A tyrosine beside a proline in the N-terminal loop is the most distinctive residue of this site on the target, an Rhs family protein from Pseudomonadota. The site also takes in a β-strand and a helix. A script made mutations in a 65-residue minibinder, and each step was compared with the parent sequence, the best design up to that point. All structures and binding effects here were computed, and however believable, none was measured.

Target: MGNSYPGPKLPDNIESAFENGIYTNRKLTQDEFSYKYHGVDNRTGRKYSWLTNKLYTSEDTLRQDLAIRHNWGVNITDVSKFRVPQGTWVSEGTAAAQGAGYPDGGYQAVISNIPDVWVTNTTGVPW

Starting binder: NDKDIKKKLKKQMKDMVENGKPINPSLLGVEILSEEVQMKKGKPTRAVYDFLLPSGNTVTITVKK

Modelled complex:
């Protein structure tokens, strides 16, 4: 098949978690590692999974960098490392930061329906 | 030649960004090396593609709305 399409069209409630509602679809040209911060029972099995490109040592910094709403009310106990295969579409950008005094959010990515087989390691968070 | 192929690729990318149409580089003997598409409100607004041309040369093409 010779056609190439511009990647996922995220629903409004997912798009709004990105700064100014702007995200970039990138098709991976090689495997990449990403991290998910989660509770005990929600490592996989969600329609949308929010991923970071780095590890955090402070829960406050993690929540400041990411759109707080996808972590709201969830007790973050674990971090899982995912090997995301070549050919996967990743939707990525800057998390929507809150108000004056918070000049930037951090990097975030979203992937739909990530499978458990991509997990390479799960550990407790360091806080 | 590379100039003609590049013009055709850019036209396809403009149609993708402006009208949501797919691109088909393989019909030109072109391989996609990388692709990034910026989205807002469910629509492409900017696309950056790296291509490998039949000559063996690579080219990066950017199109924005």
């Amino acid at each position: 098949m010779g056609n190439s399409y511009p990647g996922p069209k995220l629903p409004d409630n997912i798009e709004s978690a990105f700064e100014n509602g702007i995200y970039t679809n990138r098709k991976l040209t090689q495997d990449e590692f990403s991290y998910k911060y989660h509770g005990v029972d929600n490592r996989t099995g969600r329609k949308y999974s929010w991923l970071t490109n780095k590890l955090y040592t402070s829960e406050d910094t993690l929540r400041q960098d990411l759109a707080i709403r996808h972590n709201w009310g969830v007790n973050i106990t674990d971090v899982s490392k995912f090997r995301v295969p070549q050919g996967t579409w990743v939707s990525e950008g800057t998390a929507a930061a809150q108000g004056a005094g918070y000049p930037d959010g951090g990097y975030q990515a979203v992937i739909s329906n990530i499978p458990d087989v991509w997990v390479t390691n799960t550990t407790g968070v360091p806080w | 030649n590379d100039k003609d192929i590049k013009k055709k690729l850019k036209k396809q990318m403009k149609d993708m960004v402006e009208n949501g149409k797919p691109i088909n580089p393989s019909l030109l003997g072109v391989e996609i090396l990388s692709e990034e598409v910026q989205m807002k409100k469910g629509k492409p607004t900017r696309a950056v593609y790296d291509f490998l041309l039949p000559s063996g040369n690579t080219v990066t093409i950017t199109v924005k709305k």

Residues below belong to the binder unless marked as the target's. At the start, the binder's first strand paired with the target's strand through backbone hydrogen bonds from Glu35, Val37 and Met39 to target Lys27, Asn25 and Tyr23, respectively. Met16, Val37 and Pro44 gathered around target Pro6, and residues 22 to 24 lay along the target's N-terminus.

The first step, leucine in place of Asn24 and asparagine in place of Ser26, was predicted to diminish binding. Asn24 had touched target Gly2 and hydrogen-bonded to target Asn3, and leucine kept neither contact. Position 26 had no lasting contact either way, though its share of the loss was not isolated.

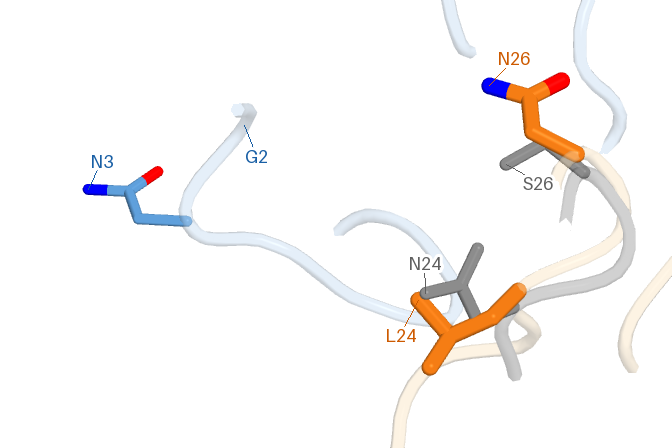
Leucine in place of Asn24 and asparagine in place of Ser26 near target Gly2 and Asn3, with old side chains gray, new ones orange and target residues blue. Only one of the repeated predictions is pictured each time, with dashes for its possible hydrogen bonds; the description keeps to bonds found in a majority of the models.

Glutamine in place of Gly42 brought a large predicted loss. The glycine had only grazed target Lys9 and Glu15, yet the variant could not be placed reliably. This loop may need backbone angles that glycine adopts most easily.

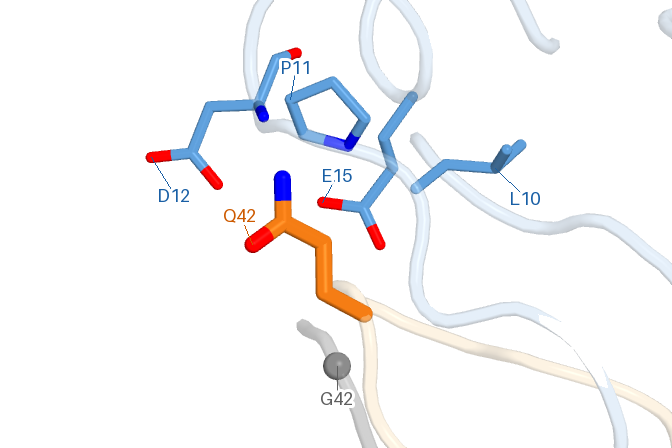
Glutamine in place of Gly42, overlaid on the parent pose, near target Asp12 and Glu15.

Leucine in place of Gln38 with phenylalanine in place of Met39 was predicted to diminish binding sharply. The original pair had rested against target Ile22 and Tyr23, respectively. No dependable pose emerged, and neither mutation could be blamed alone.

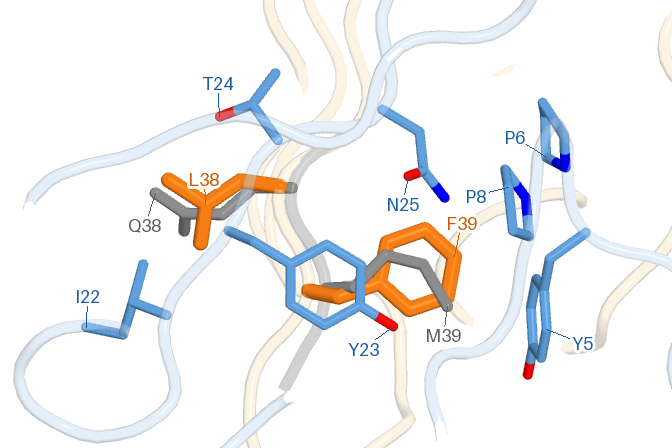
Leucine in place of Gln38 and phenylalanine in place of Met39, by target Ile22 and Tyr23.

Methionine in place of Leu33 and aspartate in place of Glu35 also gave a large predicted loss. Position 33 still just brushed target Thr29. Aspartate retained the hydrogen bonds to target Ser4 and Lys27 but, being one carbon shorter, no longer lay against target Lys27 and Trp89.

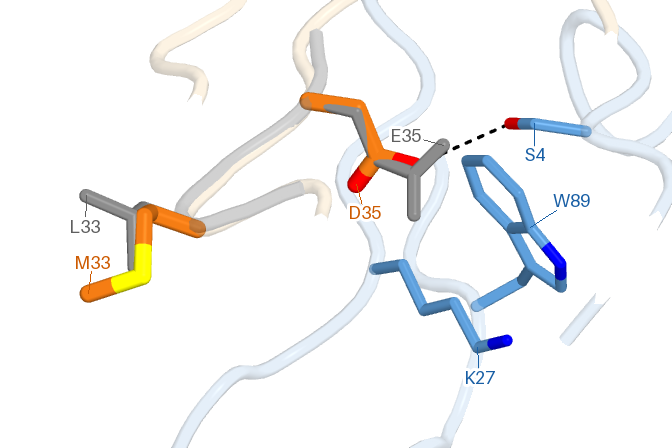
Methionine in place of Leu33 and aspartate in place of Glu35, with target Ser4, Lys27 and Trp89.

With aspartate in place of Met16, the predicted loss was severe. This helix residue had leaned on target Pro6, and the variant's pose was uncertain. A charge beside the nonpolar proline ring would probably be costly to bury.

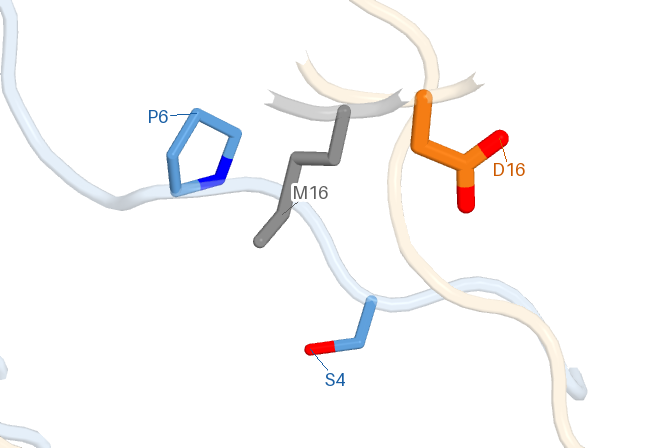
Aspartate in place of Met16, overlaid on the parent pose, near target Ser4 and Pro6.

Tyrosine in place of Met39 was predicted to diminish binding. The ring kept methionine's contacts with target Tyr23, reached target Tyr5 and Asn25, and hydrogen-bonded to the backbone of target Pro6. However, the binder shifted: Pro44 met target Tyr5, but Pro22 left it, and Ile23's packing and Glu35's hydrogen bond at target Ser4 disappeared. The local additions apparently came at the expense of the wider fit.

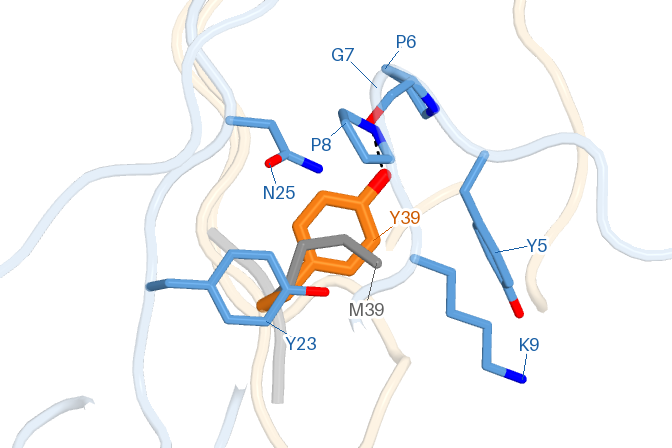
Tyrosine in place of Met39, among target Tyr5, Pro6, Tyr23 and Asn25.

A predicted loss followed from leucine in place of Met39 as well. Both the backbone bond and the packing with target Tyr23 survived, so the contacts offered no explanation. Methionine's unbranched, flexible chain may simply fit better.

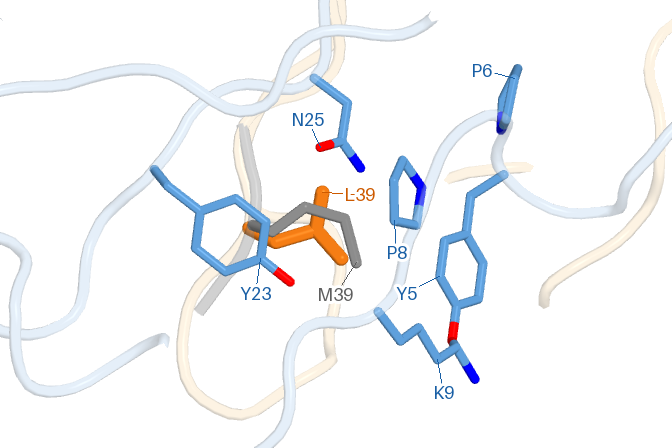
Leucine in place of Met39, near target Pro6, Pro8 and Tyr23.

Glutamate in place of Ser34 together with phenylalanine in place of Lys41 was predicted to diminish binding. Glutamate made fuller contact with target Thr29, and loop position 41 kept its backbone hydrogen bond to target Glu15. The contacts left the cause unclear.

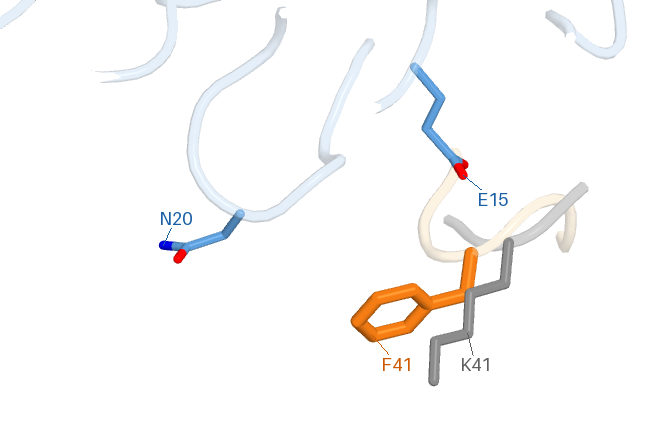
Phenylalanine in place of Lys41, near target Glu15 and Asn20.

Glycine in place of Glu35 produced a predicted loss. The links to target Ser4, Lys27 and Trp89 vanished, leaving a faint touch on target Arg26. Glu36 lost its hold on that arginine, and contacts along the target's N-terminal loop rearranged. Glycine favors strands poorly and may have loosened this end of the pairing.

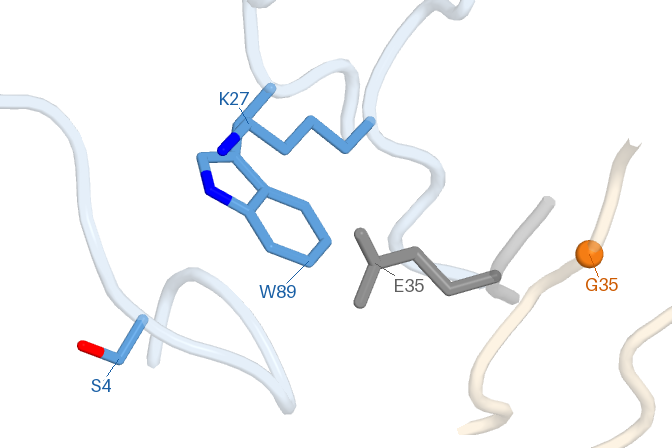
Glycine in place of Glu35, with target Ser4, Lys27 and Trp89.

Aspartate in place of Ser26 was predicted to diminish binding greatly. The serine had no persistent target contact, so lost contacts could not explain why the variant lacked a credible pose. An effect on the binder's own loop was one possibility.

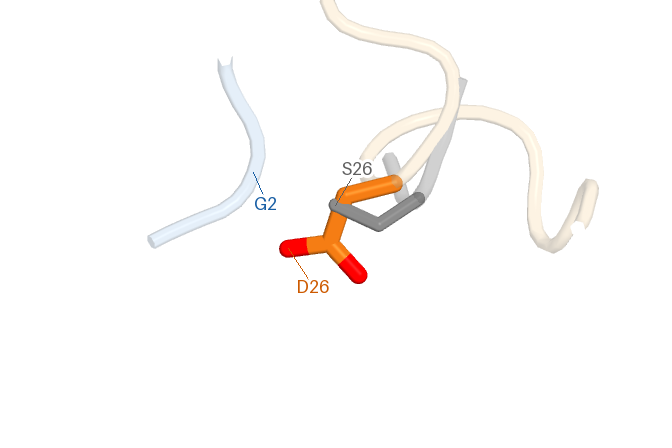
Aspartate in place of Ser26, overlaid on the parent pose, near target Gly2.

Asparagine in place of Met16 and histidine in place of Ile23 led to a heavy predicted loss. Met16 had covered target Pro6, while Ile23 had met target Ser4 through packing and a backbone bond. Both positions became more polar, which may be why no reliable pose was found.

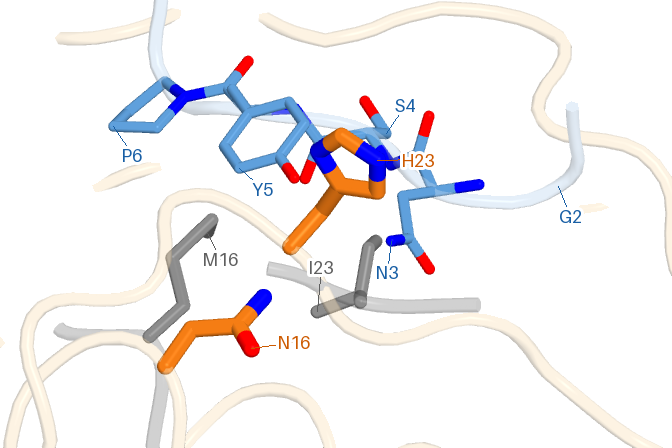
Asparagine in place of Met16 and histidine in place of Ile23, overlaid on the parent pose, along target Gly2 to Pro6.

Valine in place of Ile32 with proline in place of Gly42 was predicted to diminish binding markedly. The light touches of position 32 on target Ser4 and position 42 on target Glu15 went, the binder moved, and Glu35 lost its bond to target Ser4. Rigid proline could have distorted the loop, although the valine may have contributed.

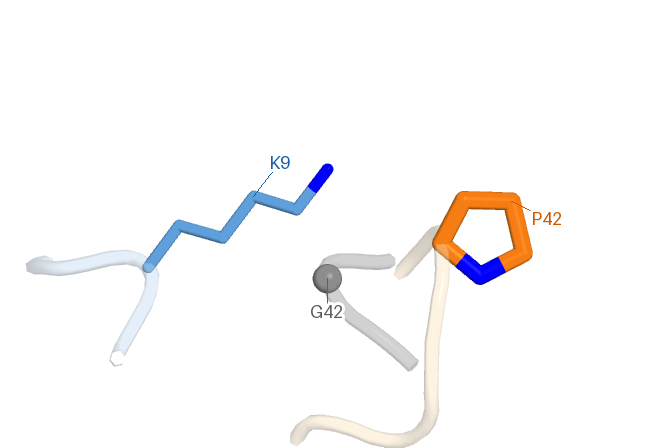
Proline in place of Gly42, near target Lys9.

For phenylalanine in place of Gln38, the predicted loss was large. The side chain left target Ile22 for target Thr24, and Glu36 came close to the similarly charged target Glu92. Either change might have mattered.

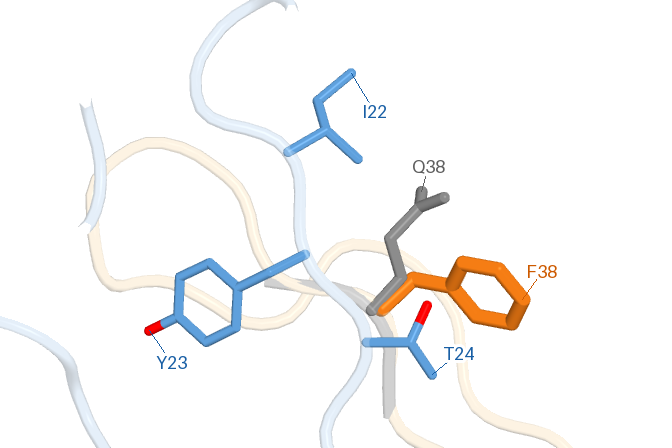
Phenylalanine in place of Gln38, beside target Ile22, Tyr23 and Thr24.

Serine in place of Met39 was predicted to diminish binding steeply, and no trustworthy pose remained. Serine was probably too small and polar to cover target Tyr23. Bulk alone seemed insufficient too, since tyrosine and leucine had also fallen short of methionine.

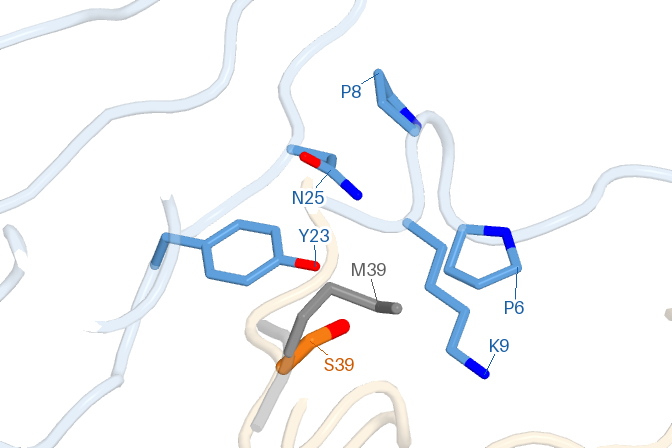
Serine in place of Met39, near target Pro6 and Tyr23.

Aspartate in place of Glu35, this time alone, gave a predicted loss. It held the hydrogen bond to target Ser4 but lost the backbone bond to target Lys27 and the packing on target Lys27 and Trp89. Keeping the charge apparently did not make up for the shorter reach.

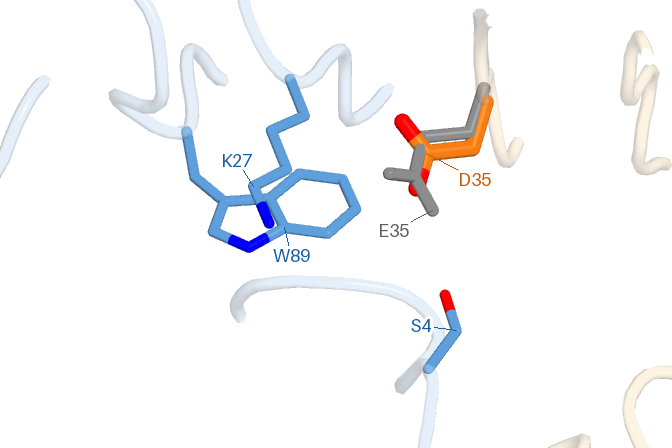
Aspartate in place of Glu35, with target Ser4, Lys27 and Trp89.

Asparagine in place of Lys41 was predicted to boost binding, and this variant became the parent sequence. The backbone bond to target Glu15 persisted and Ile23 stopped packing against target Ser4, so the contacts did not account for the gain. Asparagine often suits turns, especially before glycine, and may have steadied the loop.

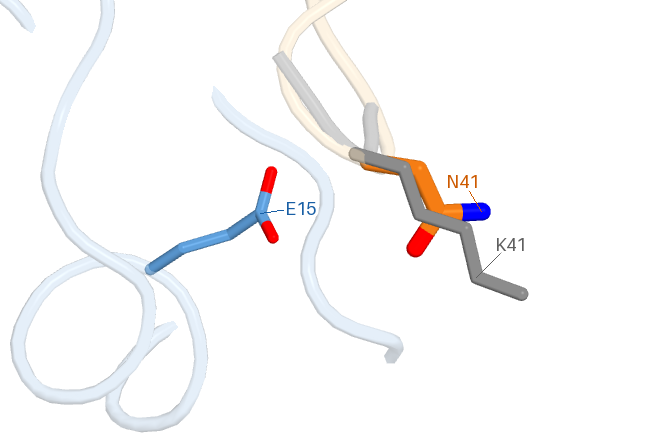
Asparagine in place of Lys41, by target Glu15.

On the new parent sequence, arginine in place of Glu35 caused a large predicted loss. The glutamate had sat against target Lys27, and the variant found no convincing pose. A positive charge there would plausibly repel the lysine.

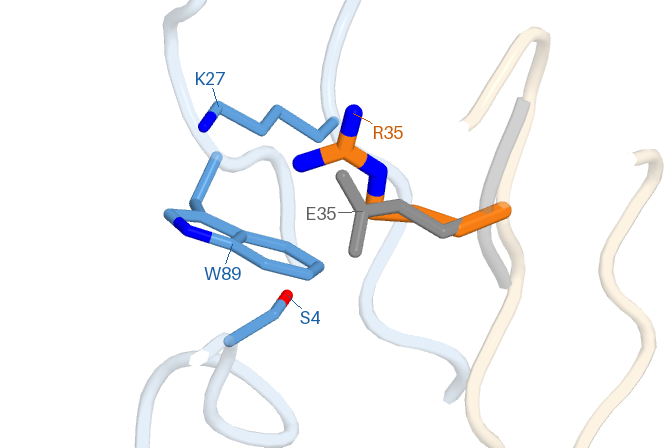
Arginine in place of Glu35, overlaid on the parent pose, with target Ser4, Lys27 and Trp89.

Alanine in place of Met16 and phenylalanine in place of Tyr49 yielded a predicted gain, and both were kept. Position 16 exchanged target Pro6 for target Tyr5, and position 49, on the second strand, went from skimming that tyrosine to resting against it. Ile23 and Glu35 also closed around the ring, with Glu35 adding a hydrogen bond. Pro22 lost its contacts, and Ile23 its backbone bond to target Ser4. Together the mutations may have opened a nonpolar pocket for the tyrosine, but neither was tested alone.

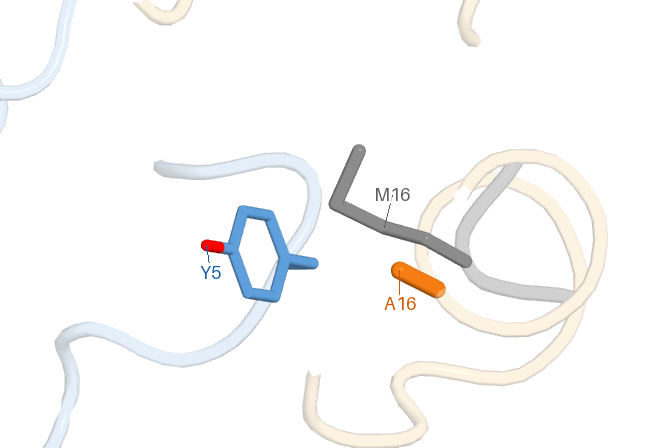
Alanine in place of Met16 near target Tyr5, with the old binder overlaid on the new pose.

That design, carrying Ala16, Asn41 and Phe49, was the best overall, with a predicted gain over the start and a confidently modelled interface.

Final binder: NDKDIKKKLKKQMKDAVENGKPINPSLLGVEILSEEVQMKNGKPTRAVFDFLLPSGNTVTITVKK

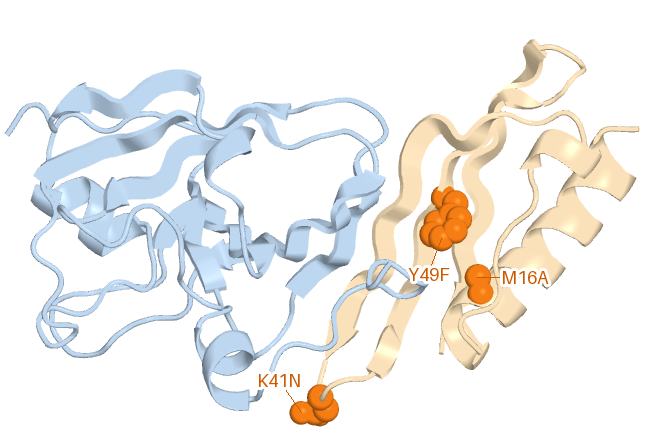
The final complex, with the target pale blue, the binder pale orange and the mutated side chains as orange spheres.

The predictions favored a binder that pairs with the target's strand through positions 35, 37 and 39 while enclosing target Tyr5 and Pro6. The tyrosine was best served by small, nonpolar Ala16 together with Ile23 and Phe49, and the proline by Val37, Met39 and Pro44. Position 35 preferred glutamate's length and charge, position 39 flexible methionine, and position 38 glutamine, which joined Lys40 against target Ile22. Asn41 and Gly42 suited the loop, both offering backbone hydrogen bonds to target Glu15.

The predictions argued against polar residues at 16, aspartate at 26, a shorter or positive residue at 35, aromatic rings at 38 or 39, leucine or serine at 39, and replacing Gly42. Glu36 lay near target Glu92 even in the best design, so that like-charge pairing appeared tolerable.